Target: Carrier domain-containing protein, from Nonomuraea: MRPDAEVERVVSRVLSELLDGMDVDPTVPFFRLGATSLTLVRAHVRLTELLDPRLTVVDLFNHPTIRQLALHITERRAEGPPPAPAGNGDATARRAQARRLARLKAEESTR

Starting antibody, heavy then light variable domain: VH: DVQLQESGPGLVKPSQSLSLTCTVTGYSITSLYLDNWIRQFPGNELEWMGYIIFAEITNYNPSLKSRISITRDTSKNQFFLQLNPVTTEDTATYYCARIDLYKEEIAYWGQGTLVTVSA VL: DIKMTQSPSLMSASPGEKVTMTCSASSSVSYIYWYQQKPRSSPKPWIYLTSKLASGVPARFSGSGSGTSYSLTISSMEAEDAATYYCQQASGDHFTFGAGTKLEIK

A model of the two together, with the target as the first chain:
């Protein structure tokens, strides 16, 4: 299954810009492209502005290639927005994001 | 309105540990912050030392990687620098700085604290 | 690490003169930041994202550039503009500063 071409193009452009203009292979995991934890946080900020305001940092770790992330965003658009009663998730969401980032940084170190 | 203030000893002996605290006020709970340490040597050269994001994700200047630790206490709205061991070449003005990732990465700097490393 | 080279290291200008200083990166970056520092003060954000003026910065300042070549320009020098200006790359996860340009008033 393939993501919407515009979505994949935007995701690809954001990652390329954050990696200093690198040609980015949409099938390669972000950390193999040279992305760091800061790269992914910056990408999250830009992609929430450009594509989907409900996107979380955790989504980038769960879908760790341009292709996979673009497909996730494409599928969520097709499903429509869930109700937004709880807001941004505050301290609990921040702790969850920190745990996920720490695990991925540890995986980065064990290459 | 975010304000940062460095604190700690101004004089440290060679081979010992340098420990500094940055206290932050005017903090937004819904924003994402990089908490940085930067130093300025007597010749005015600026050096980024490292940052912490969240409570535990760090990135350090490779030149300091074996000697530096940055930690954060969110309950006190503080973050900390430890540099161990130090030499006279670590004499500098030390700044803490907070970068707001949701506000175009604008940095809020403390006033700086001079640390002299001398026998 | 991306090395940032500022030129000149020292310059003087009379009131009303146009001032231009440069910042070169050792490899391509997406944008840079500029800081102004006066004696006994911390660096102050001056220009961000290459060309956007920080709050309170006079309109006589501008920033431009792309790739490896960037500049800060003052259209008409004022005495209060005498300071040291630092550029910083922010494209990677290791931030690096230039050595600074000291601008003096004649």
């Amino acid at each position: 299954m393939r993501p919407d071409a515009e979505v994949e193009r935007v995701v690809s452009r954001v990652l390329s810009e954050l990696l200093d203009g690198m040609d980015v292979d949409p099938t390669v995991p972000f950390f193999r492209l040279g992305a760091t934890s800061l790269t992914l946080v910056r990408a999250h900020v830009r992609l929430t502005e450009l594509l989907d305001p409900r996107l979380t940092v955790v989504d980038l770790f769960n879908h760790p290639t341009i292709r996979q992330l673009a497909l996730h965003i494409t599928e969520r658009r097709a499903e429509g927005p869930p109700p937004a009663p709880a807001g941004n998730g505050d301290a609990t969401a921040r702790r969850a994001q920190a745990r996920r980032l720490a695990r991925l940084k540890a995986e980065e170190s064990t290459r | 309105d975010v304000q940062l203030q460095e604190s700690g000893p101004g004089l440290v002996k060679p081979s010992q540990s340098l420990s500094l605290t940055c206290t932050v006020t005017g903090y937004s709970i819904t924003s994402l912050y990089l908490d940085n340490w930067i130093r300025q040597f007597p010749g005015n050269e600026l050096e980024w030392m490292g940052y912490i994001i969240f409570a535990e994700i760090t990135n350090y200047n490779p030149s300091l990687k074996s000697r530096i630790s940055i930690t954060r206490d969110t309950s006190k709205n503080q973050f900390f620098l430890q540099l161990n061991p130090v030499t006279t070449e670590d004499t500098a003005t030390y700044y803490c700085a907070r970068i707001d990732l949701y506000k175009e990465e604008i940095a809020y700097w403390g006033q700086g604290t001079l640390v002299t490393v001398s026998a | 690490d991306i090395k940032m080279t500022q030129s000149p290291s020292l310059m003087s200008a009379s009131p009303g003169e146009k001032v231009t200083m440069t910042c070169s990166a050792s490899s391509s970056v997406s944008y840079i930041y500029w800081y102004q520092q006066k004696p006994r003060s911390s660096p102050k954000p001056w220009i961000y994202l290459t060309s956007k003026l920080a709050s309170g910065v006079p309109a006589r300042f501008s920033g431009s550039g792309s790739g490896t070549s960037y500049s800060l320009t003052i259209s008409s020098m004022e005495a209060e503009d005498a300071a040291t200006y630092y550029c910083q790359q922010a494209s990677g996860d290791h931030f690096t500063f230039g050595a600074g340009t000291k601008l003096e008033i004649k």

Everything below, structures and outcomes alike, is computed, read from a model's confidence in the interface; nothing has been measured. Residues are numbered sequentially along each chain.

## Round 1

The swap is heavy F54→Y, in CDR-H2. The model doesn't settle on a pose for the starting antibody, so what F54 touches is unknown.

For binding to the target, heavy F54→Y is predicted to be beneficial, and it becomes the incumbent. Y54 makes light contact with the target's V57 and R94. Tyrosine keeps the aromatic ring and adds a polar hydroxyl, which may suit a surface with both greasy and charged residues.

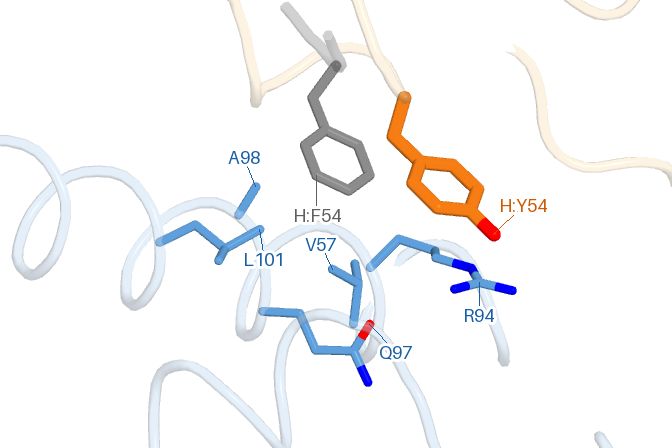
Heavy F54→Y near target V57, R94, Q97, A98 and L101, with the old side chain gray, the new one orange and the target's residues blue. Only one of the repeated predictions is pictured each time, with dashes for its possible hydrogen bonds; the text goes by what most predictions agree on, which may be fewer bonds.

## Round 2

The swaps are heavy A55→F + light V29→K, in CDR-H2 and CDR-L1. Neither A55 nor V29 has a steady contact with the target.

On the matter of heavy A55→F + light V29→K, predicted binding improves by a large margin, and both swaps are carried forward. F55 now packs against the target's R94, Q97, A98 and L101, while K29 forms a salt bridge with D20. Nearby, light S30 picks up contact with E17. A large aromatic ring and a charge opposite to D20's are both plausible sources of the gain, but the round can't divide it between them.

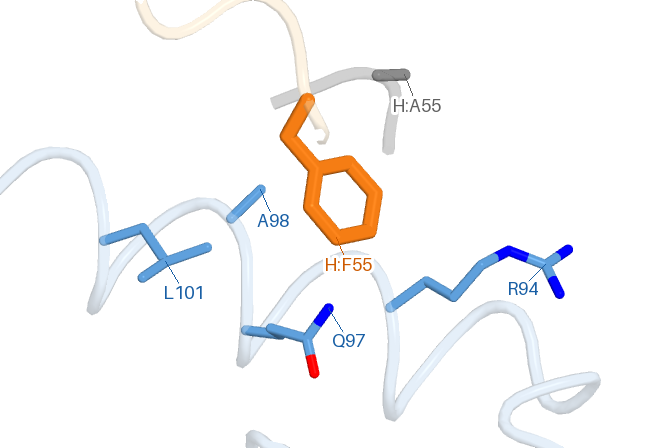
Heavy A55→F beside target R94, Q97, A98 and L101.

## Round 3

The swaps are heavy L101→A + light S28→D + light F95→L. In the incumbent, heavy L101 (CDR-H3) and light F95 (CDR-L3) both pack against the target's L38, and light S28 (CDR-L1) lightly contacts D20.

What heavy L101→A + light S28→D + light F95→L produces, where the target is concerned, is much weaker predicted binding. The incumbent stays. The model no longer settles on a pose, so there are no new contacts to read. A likely contributor is the smaller hydrophobic surface offered to L38, though D28 would also bring a negative charge towards D20.

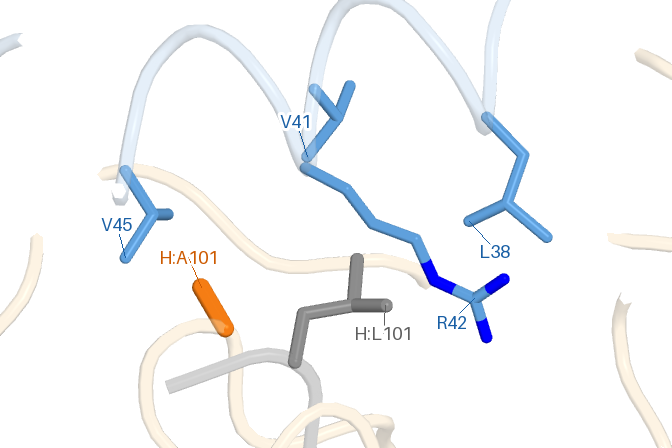
Heavy L101→A, with target L38, V41, R42 and V45.

## Round 4

The swaps are heavy Y54→H + light S28→A + light S91→D. Heavy Y54 now hydrogen-bonds to the target's Q97 and packs against L101. Light S28 lightly contacts D20, and light S91, in CDR-L3, hydrogen-bonds to D20.

Annotation for heavy Y54→H + light S28→A + light S91→D: strongly affinity-reducing, by prediction. The incumbent stays, and again no reliable pose emerges. An aspartate at light 91, where serine had bonded to D20, would set like charges against each other. That is one reasonable suspect among three swaps.

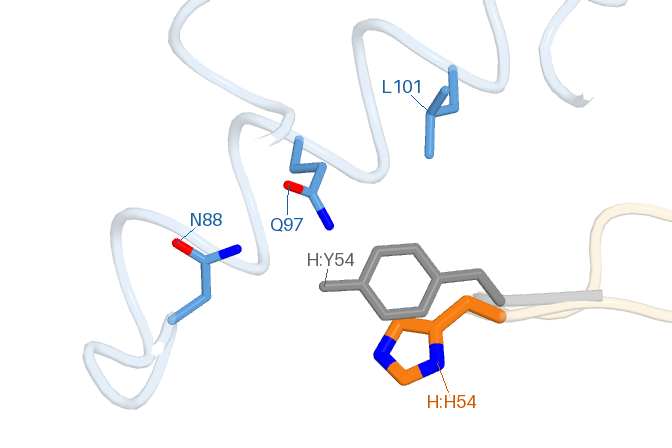
Heavy Y54→H, the variant laid onto the incumbent's pose, with target N88, Q97 and L101.

## Round 5

The swap is light D93→S, in CDR-L3. D93 sits close to the target's E108, two negative charges near each other.

Binding to the target under light D93→S is predicted to be preserved, at about the incumbent's level, so the incumbent stays. S93 lightly contacts T36. Removing a like-charge clash might be expected to help, and the contacts don't show why it doesn't.

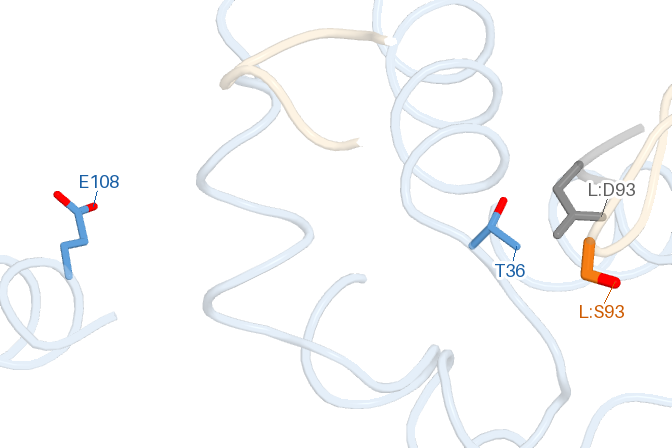
Light D93→S near target T36 and E108.

## Round 6

The swaps are light Y31→F + light D93→S. Light Y31, in CDR-L1, hydrogen-bonds to the target's E17, and D93 is again the acid close to E108.

For binding to the target, light Y31→F + light D93→S is predicted to be neutral, and the incumbent stays. F31 keeps only light contact with E17 and L18, and S93 lightly contacts T36. The hydrogen bond from Y31 probably contributes little, or its loss is offset elsewhere.

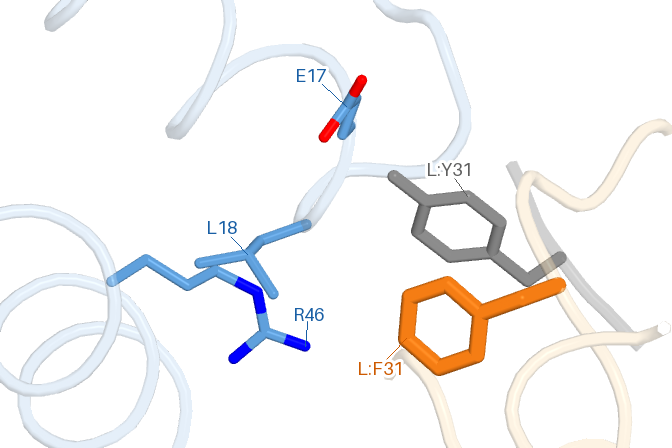
Light Y31→F near target E17, L18 and R46.

## Round 7

The swaps are heavy N59→Y + light S91→K. Heavy N59, late in CDR-H2, lightly contacts the target's K105, and light S91 hydrogen-bonds to D20.

On the matter of heavy N59→Y + light S91→K, predicted binding suffers badly. The incumbent stays, and the model loses its pose. Lysine's charge is opposite to D20's, so charge alone is a poor explanation. Both newcomers are much larger than the residues they replace, which makes crowding a plausible cause.

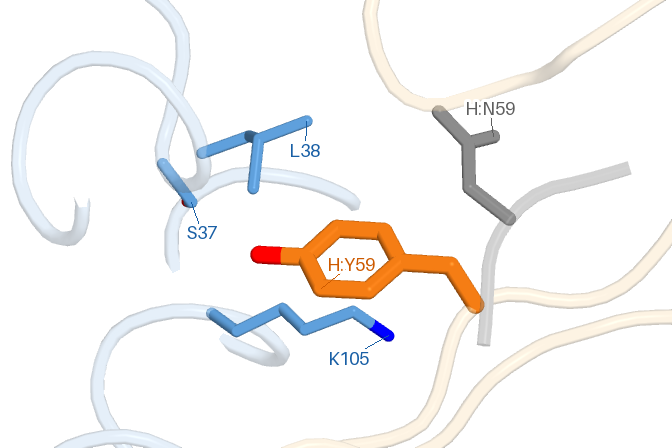
Heavy N59→Y, with target S37, L38 and K105.

## Round 8

The swap is light Y31→F, this time alone. Y31 still hydrogen-bonds to the target's E17.

What light Y31→F produces, where the target is concerned, is essentially unaltered predicted binding, and the incumbent stays. F31 now lightly contacts R46 instead. Elsewhere, heavy L101 gains packing against V41 and heavy Y102 a hydrogen bond to H44, while the backbone of heavy T58 loses its hydrogen bond to K105. These gains and losses may roughly cancel.

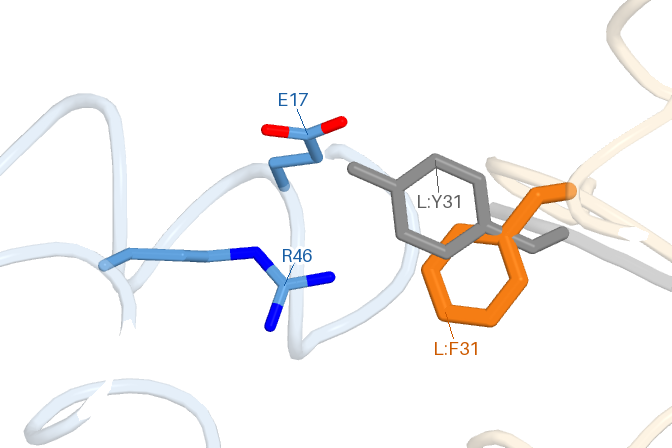
Light Y31→F near target E17 and R46.

## Round 9

The swaps are heavy I53→L + heavy N59→S + light A90→L. Heavy I53, in CDR-H2, packs against the target's V41, and heavy N59 lightly contacts K105. Light A90, in CDR-L3, bonds to R42 through its backbone.

Annotation for heavy I53→L + heavy N59→S + light A90→L: affinity-enhancing, by prediction. All three swaps join the incumbent. L53 lightly contacts S37 and L38, S59 has no steady contact, and L90 packs against L38 and R42. Heavy F55 gains V41 but gives up Q97, heavy I57 loses L101, and the T58 backbone bond to K105 goes. The larger hydrophobic side chain at light 90 may help by covering L38, but the three swaps aren't separated.

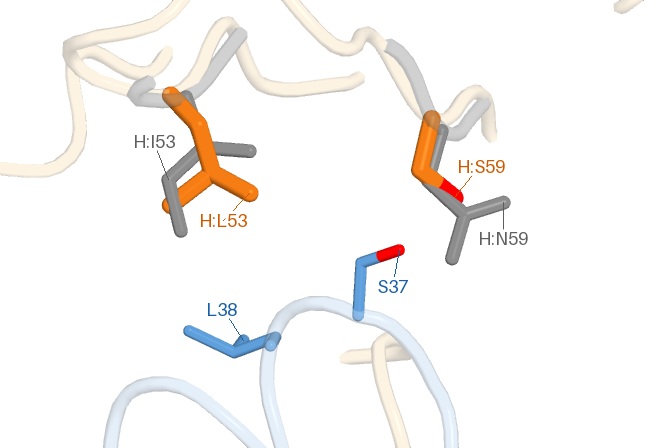
Heavy I53→L + heavy N59→S, the old binder laid onto the new pose, with target S37 and L38.

## Round 10

The swaps are heavy S31→R + heavy D35→W + light D93→S. Heavy S31 and D35, both in CDR-H1, have no steady contact with the target. Light D93 now packs against T36 and L38.

Binding to the target under heavy S31→R + heavy D35→W + light D93→S is predicted to be severely impaired. The incumbent stays, and no dependable pose remains. Light D93→S was tolerated in Round 5, so suspicion leans towards the two bulky CDR-H1 swaps, without proof.

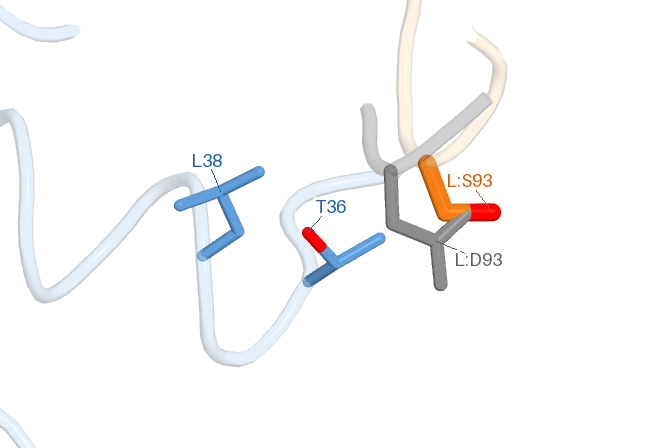
Light D93→S, the variant laid onto the incumbent's pose, with target T36 and L38.

## Round 11

The swaps are light Y31→F + light D93→S, now on the newer incumbent. Y31 hydrogen-bonds to the target's E17, and D93 packs against T36 and L38.

For binding to the target, light Y31→F + light D93→S is again predicted to be neutral, and the incumbent stays. F31 packs against E17, S93 keeps light contact with T36, and heavy L53 gains contact with S37. Position 31 keeps its aromatic ring, which may be why the change costs so little.

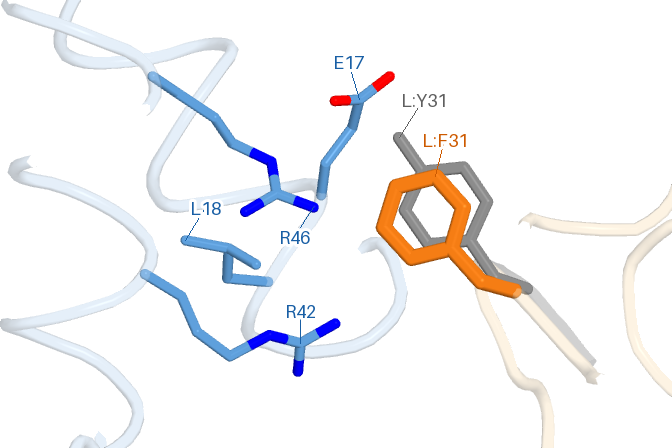
Light Y31→F, the old binder laid onto the new pose, with target E17, L18, R42 and R46.

## Round 12

The swaps are heavy E56→G + light Y31→F + light D93→S. Heavy E56, in CDR-H2, has no steady contact with the target. Y31 and D93 start from the same contacts as in Round 11.

On the matter of heavy E56→G + light Y31→F + light D93→S, predicted binding improves, and all three swaps are carried forward. G56 lightly contacts K105, F31 packs against E17 and S93 lightly contacts T36. Heavy L53 gains S37, the backbone of light G92 gains a hydrogen bond to T36, and light L90 loses L38. The light-chain pair alone was neutral in Round 11, so the gain points to E56→G in this setting. The contacts don't explain why losing an acid near a lysine should help.

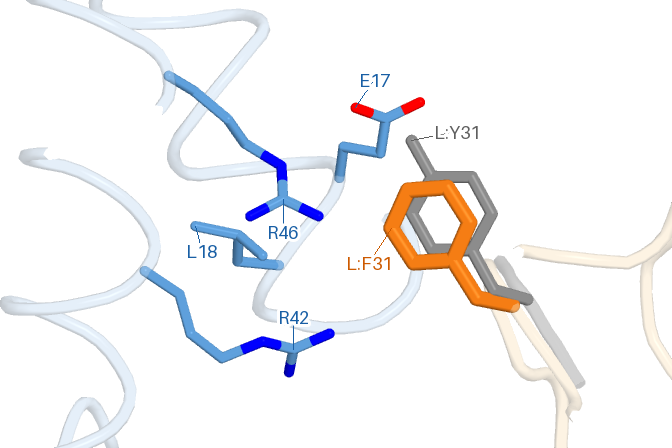
Light Y31→F, the old binder laid onto the new pose, with target E17, L18, R42 and R46.

## Round 13

The swaps are heavy S31→R + heavy D35→W + heavy I99→L. None of the three original residues, two in CDR-H1 and one in CDR-H3, has a steady contact with the target.

What heavy S31→R + heavy D35→W + heavy I99→L produces, where the target is concerned, is weaker predicted binding, and the incumbent stays. The new residues don't reach the target either. Around them, heavy L101 gains V41, Y102 gains V45 and E104 gains R42, while L53 loses S37 and L38, and F55 loses S37. The harm is probably indirect, through displaced CDR-H2 contacts.

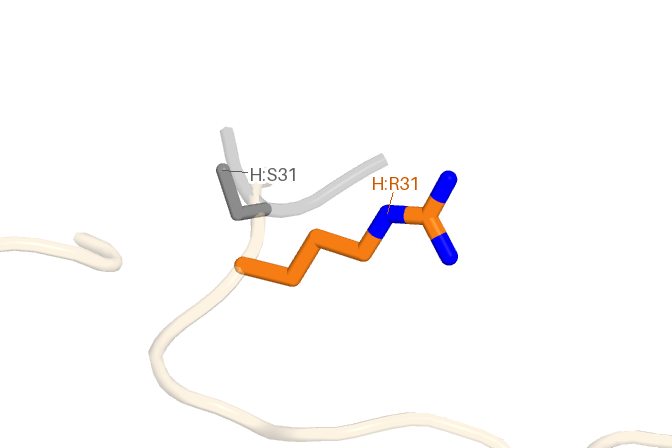
Heavy S31→R, with no target residue close enough to be drawn.

## Round 14

The swaps are heavy L53→V + light F31→L + light L90→F. Heavy L53 packs against the target's S37 and L38, light F31 against E17, and light L90 against R42.

Annotation for heavy L53→V + light F31→L + light L90→F: strongly affinity-reducing, by prediction. The incumbent stays. V53 has no steady contact, and L31 only lightly contacts R42 and R46. F90 still packs against R42 and adds a backbone hydrogen bond to it. Heavy Y54 loses V41, F55 loses S37 and L101 loses L38. Valine's shorter side chain may be part of the problem, but the swaps arrive together.

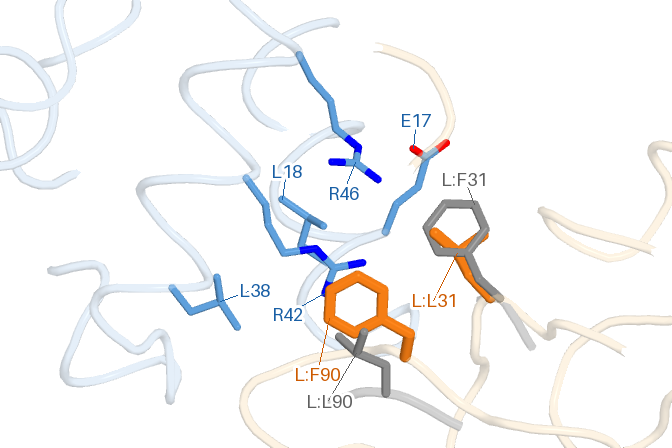
Light F31→L + light L90→F, with target E17, L18, L38, R42 and R46.

## Round 15

The swaps are heavy L101→I + light K29→D + light S93→L. Heavy L101 packs against the target's L38, light K29 holds its salt bridge with D20, and light S93 lightly contacts T36.

Binding to the target under heavy L101→I + light K29→D + light S93→L is predicted to be badly impaired. The incumbent stays, and the pose is lost. K29→D replaces an attraction to D20 with a likely repulsion, the plainest suspect, though not an isolated one.

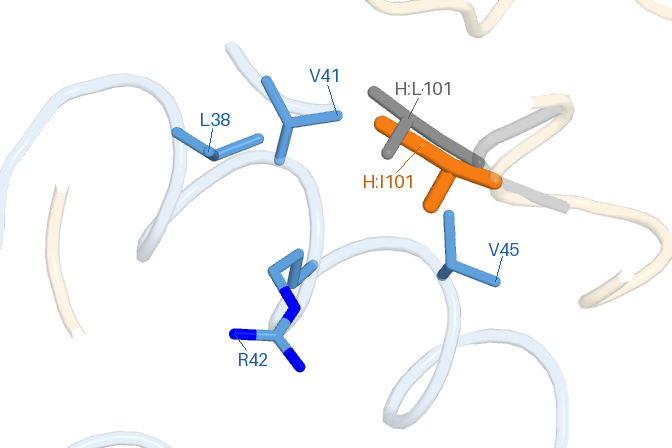
Heavy L101→I, the variant laid onto the incumbent's pose, with target L38, V41, R42 and V45.

## Round 16

The swap is heavy D35→W alone. D35 has no steady contact with the target.

For binding to the target, heavy D35→W is predicted to be detrimental, and the incumbent stays. W35 makes no steady contact either, yet the pose shifts. Heavy L101 gains V41, and Y102 gains V45 and E49, while L53 loses L38 and F55 loses S37 and L101. Tryptophan's much greater size probably disturbs the binder itself, moving the loops that do make contact.

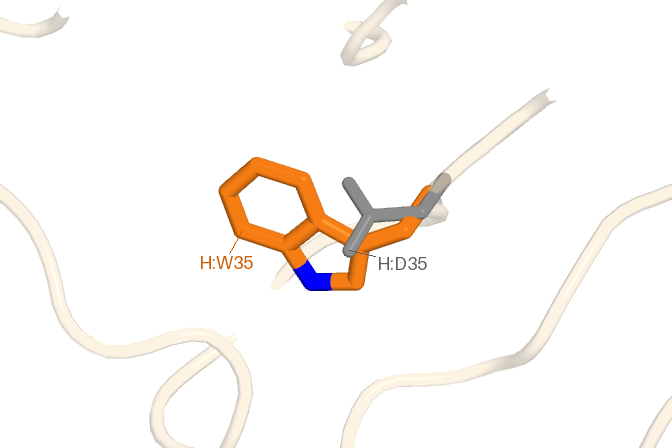
Heavy D35→W, the old binder laid onto the new pose, with no target residue close enough to be drawn.

## Round 17

The swaps are heavy L34→S + light L90→D + light S93→E. Heavy L34, in CDR-H1, packs against the target's L38. Light L90 packs against R42, and light S93 lightly contacts T36.

On the matter of heavy L34→S + light L90→D + light S93→E, predicted binding suffers badly, and the incumbent stays. S34 loses its contact. D90 gains a salt bridge with R42, and E93 packs against T36 but lies near E108, a like charge. Light F95 gains L38, F55 loses S37, and heavy E105 loses its salt bridges with R42 and R46. The new charge pair at light 90 probably doesn't repay those losses.

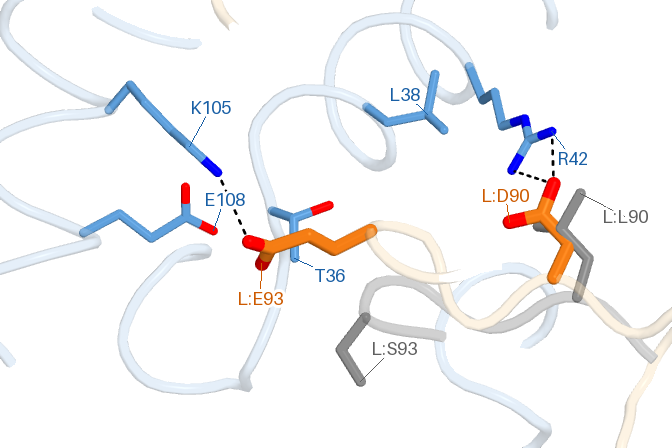
Light L90→D + light S93→E, with target T36, L38, R42, K105 and E108.

## Round 18

The swaps are heavy L53→F + heavy E105→D. Heavy L53 packs against the target's S37 and L38, and heavy E105, in CDR-H3, holds salt bridges with R42 and R46.

What heavy L53→F + heavy E105→D produces, where the target is concerned, is much weaker predicted binding, and the incumbent stays. F53 keeps S37 and L38 and adds V41, while D105 keeps only R42. Light L90 gains L38, but Y54 loses V41, F55 loses S37 and the G92 backbone loses T36. Aspartate has the same charge as glutamate on a shorter side chain, which may explain the lost bridge to R46.

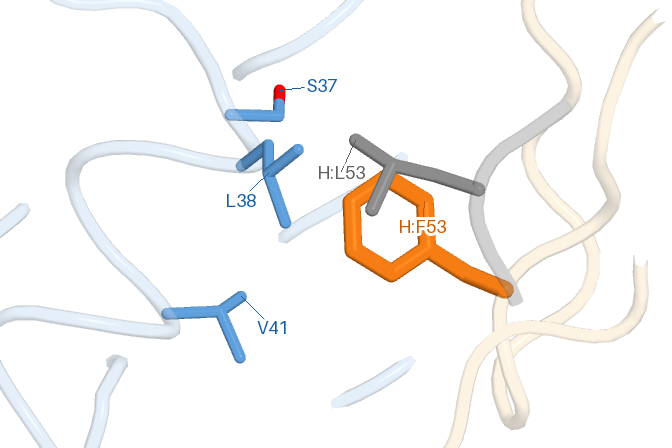
Heavy L53→F, with target S37, L38 and V41.

## The overall best

The Round 12 design is the overall best, predicted to bind far better than the starting antibody: VH: DVQLQESGPGLVKPSQSLSLTCTVTGYSITSLYLDNWIRQFPGNELEWMGYILYFGITSYNPSLKSRISITRDTSKNQFFLQLNPVTTEDTATYYCARIDLYKEEIAYWGQGTLVTVSA VL: DIKMTQSPSLMSASPGEKVTMTCSASSSKSFIYWYQQKPRSSPKPWIYLTSKLASGVPARFSGSGSGTSYSLTISSMEAEDAATYYCQQLSGSHFTFGAGTKLEIK

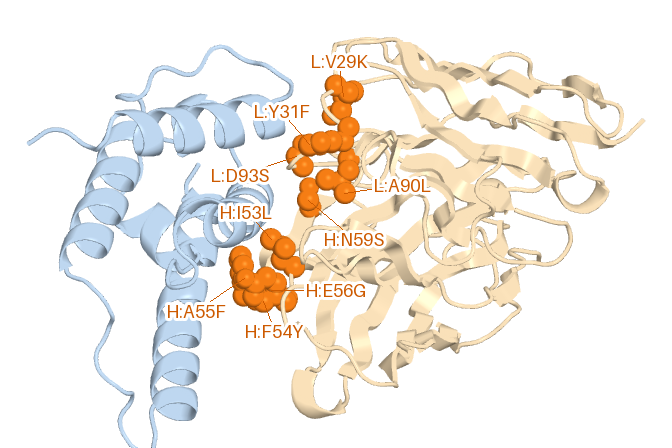
The whole final complex, with the target pale blue, the binder pale orange and the side chains that differ from the start as orange spheres.

## What this target wants from a binder

The predictions favor a hydrophobic heavy-chain center, flanked by charges that match the target's.

At the center, heavy L34, Y51, L53 and L101 pack around the target's L38, and Y54 and F55 reach V41 and L101. Leucine looks best at 53, since valine and phenylalanine both appear in losing sets, and at 101, where alanine and isoleucine do. Tyrosine is favored over phenylalanine at 54. Phenylalanine at 55 arrived with the largest gain, shared with light K29.

For charge, the predictions favor a positive residue at light 29 to meet D20, and glutamate at heavy 105 to meet R42 and R46. Heavy K103 also pairs with E49, though no swap tests it.

In the light chain, position 31 accepts tyrosine or phenylalanine about equally. Leucine at 90 is favored, within combinations. Serine and aspartate are interchangeable at 93, while leucine and glutamate there appear only in losing sets. Serine at 91 is best left alone, as both charged replacements came with heavy losses.

Avoid tryptophan at heavy 35, harmful even by itself. Glycine at heavy 56 is favored, for reasons the contacts leave open. Above all, watch residues that never touch the target: they can still move the ones that do.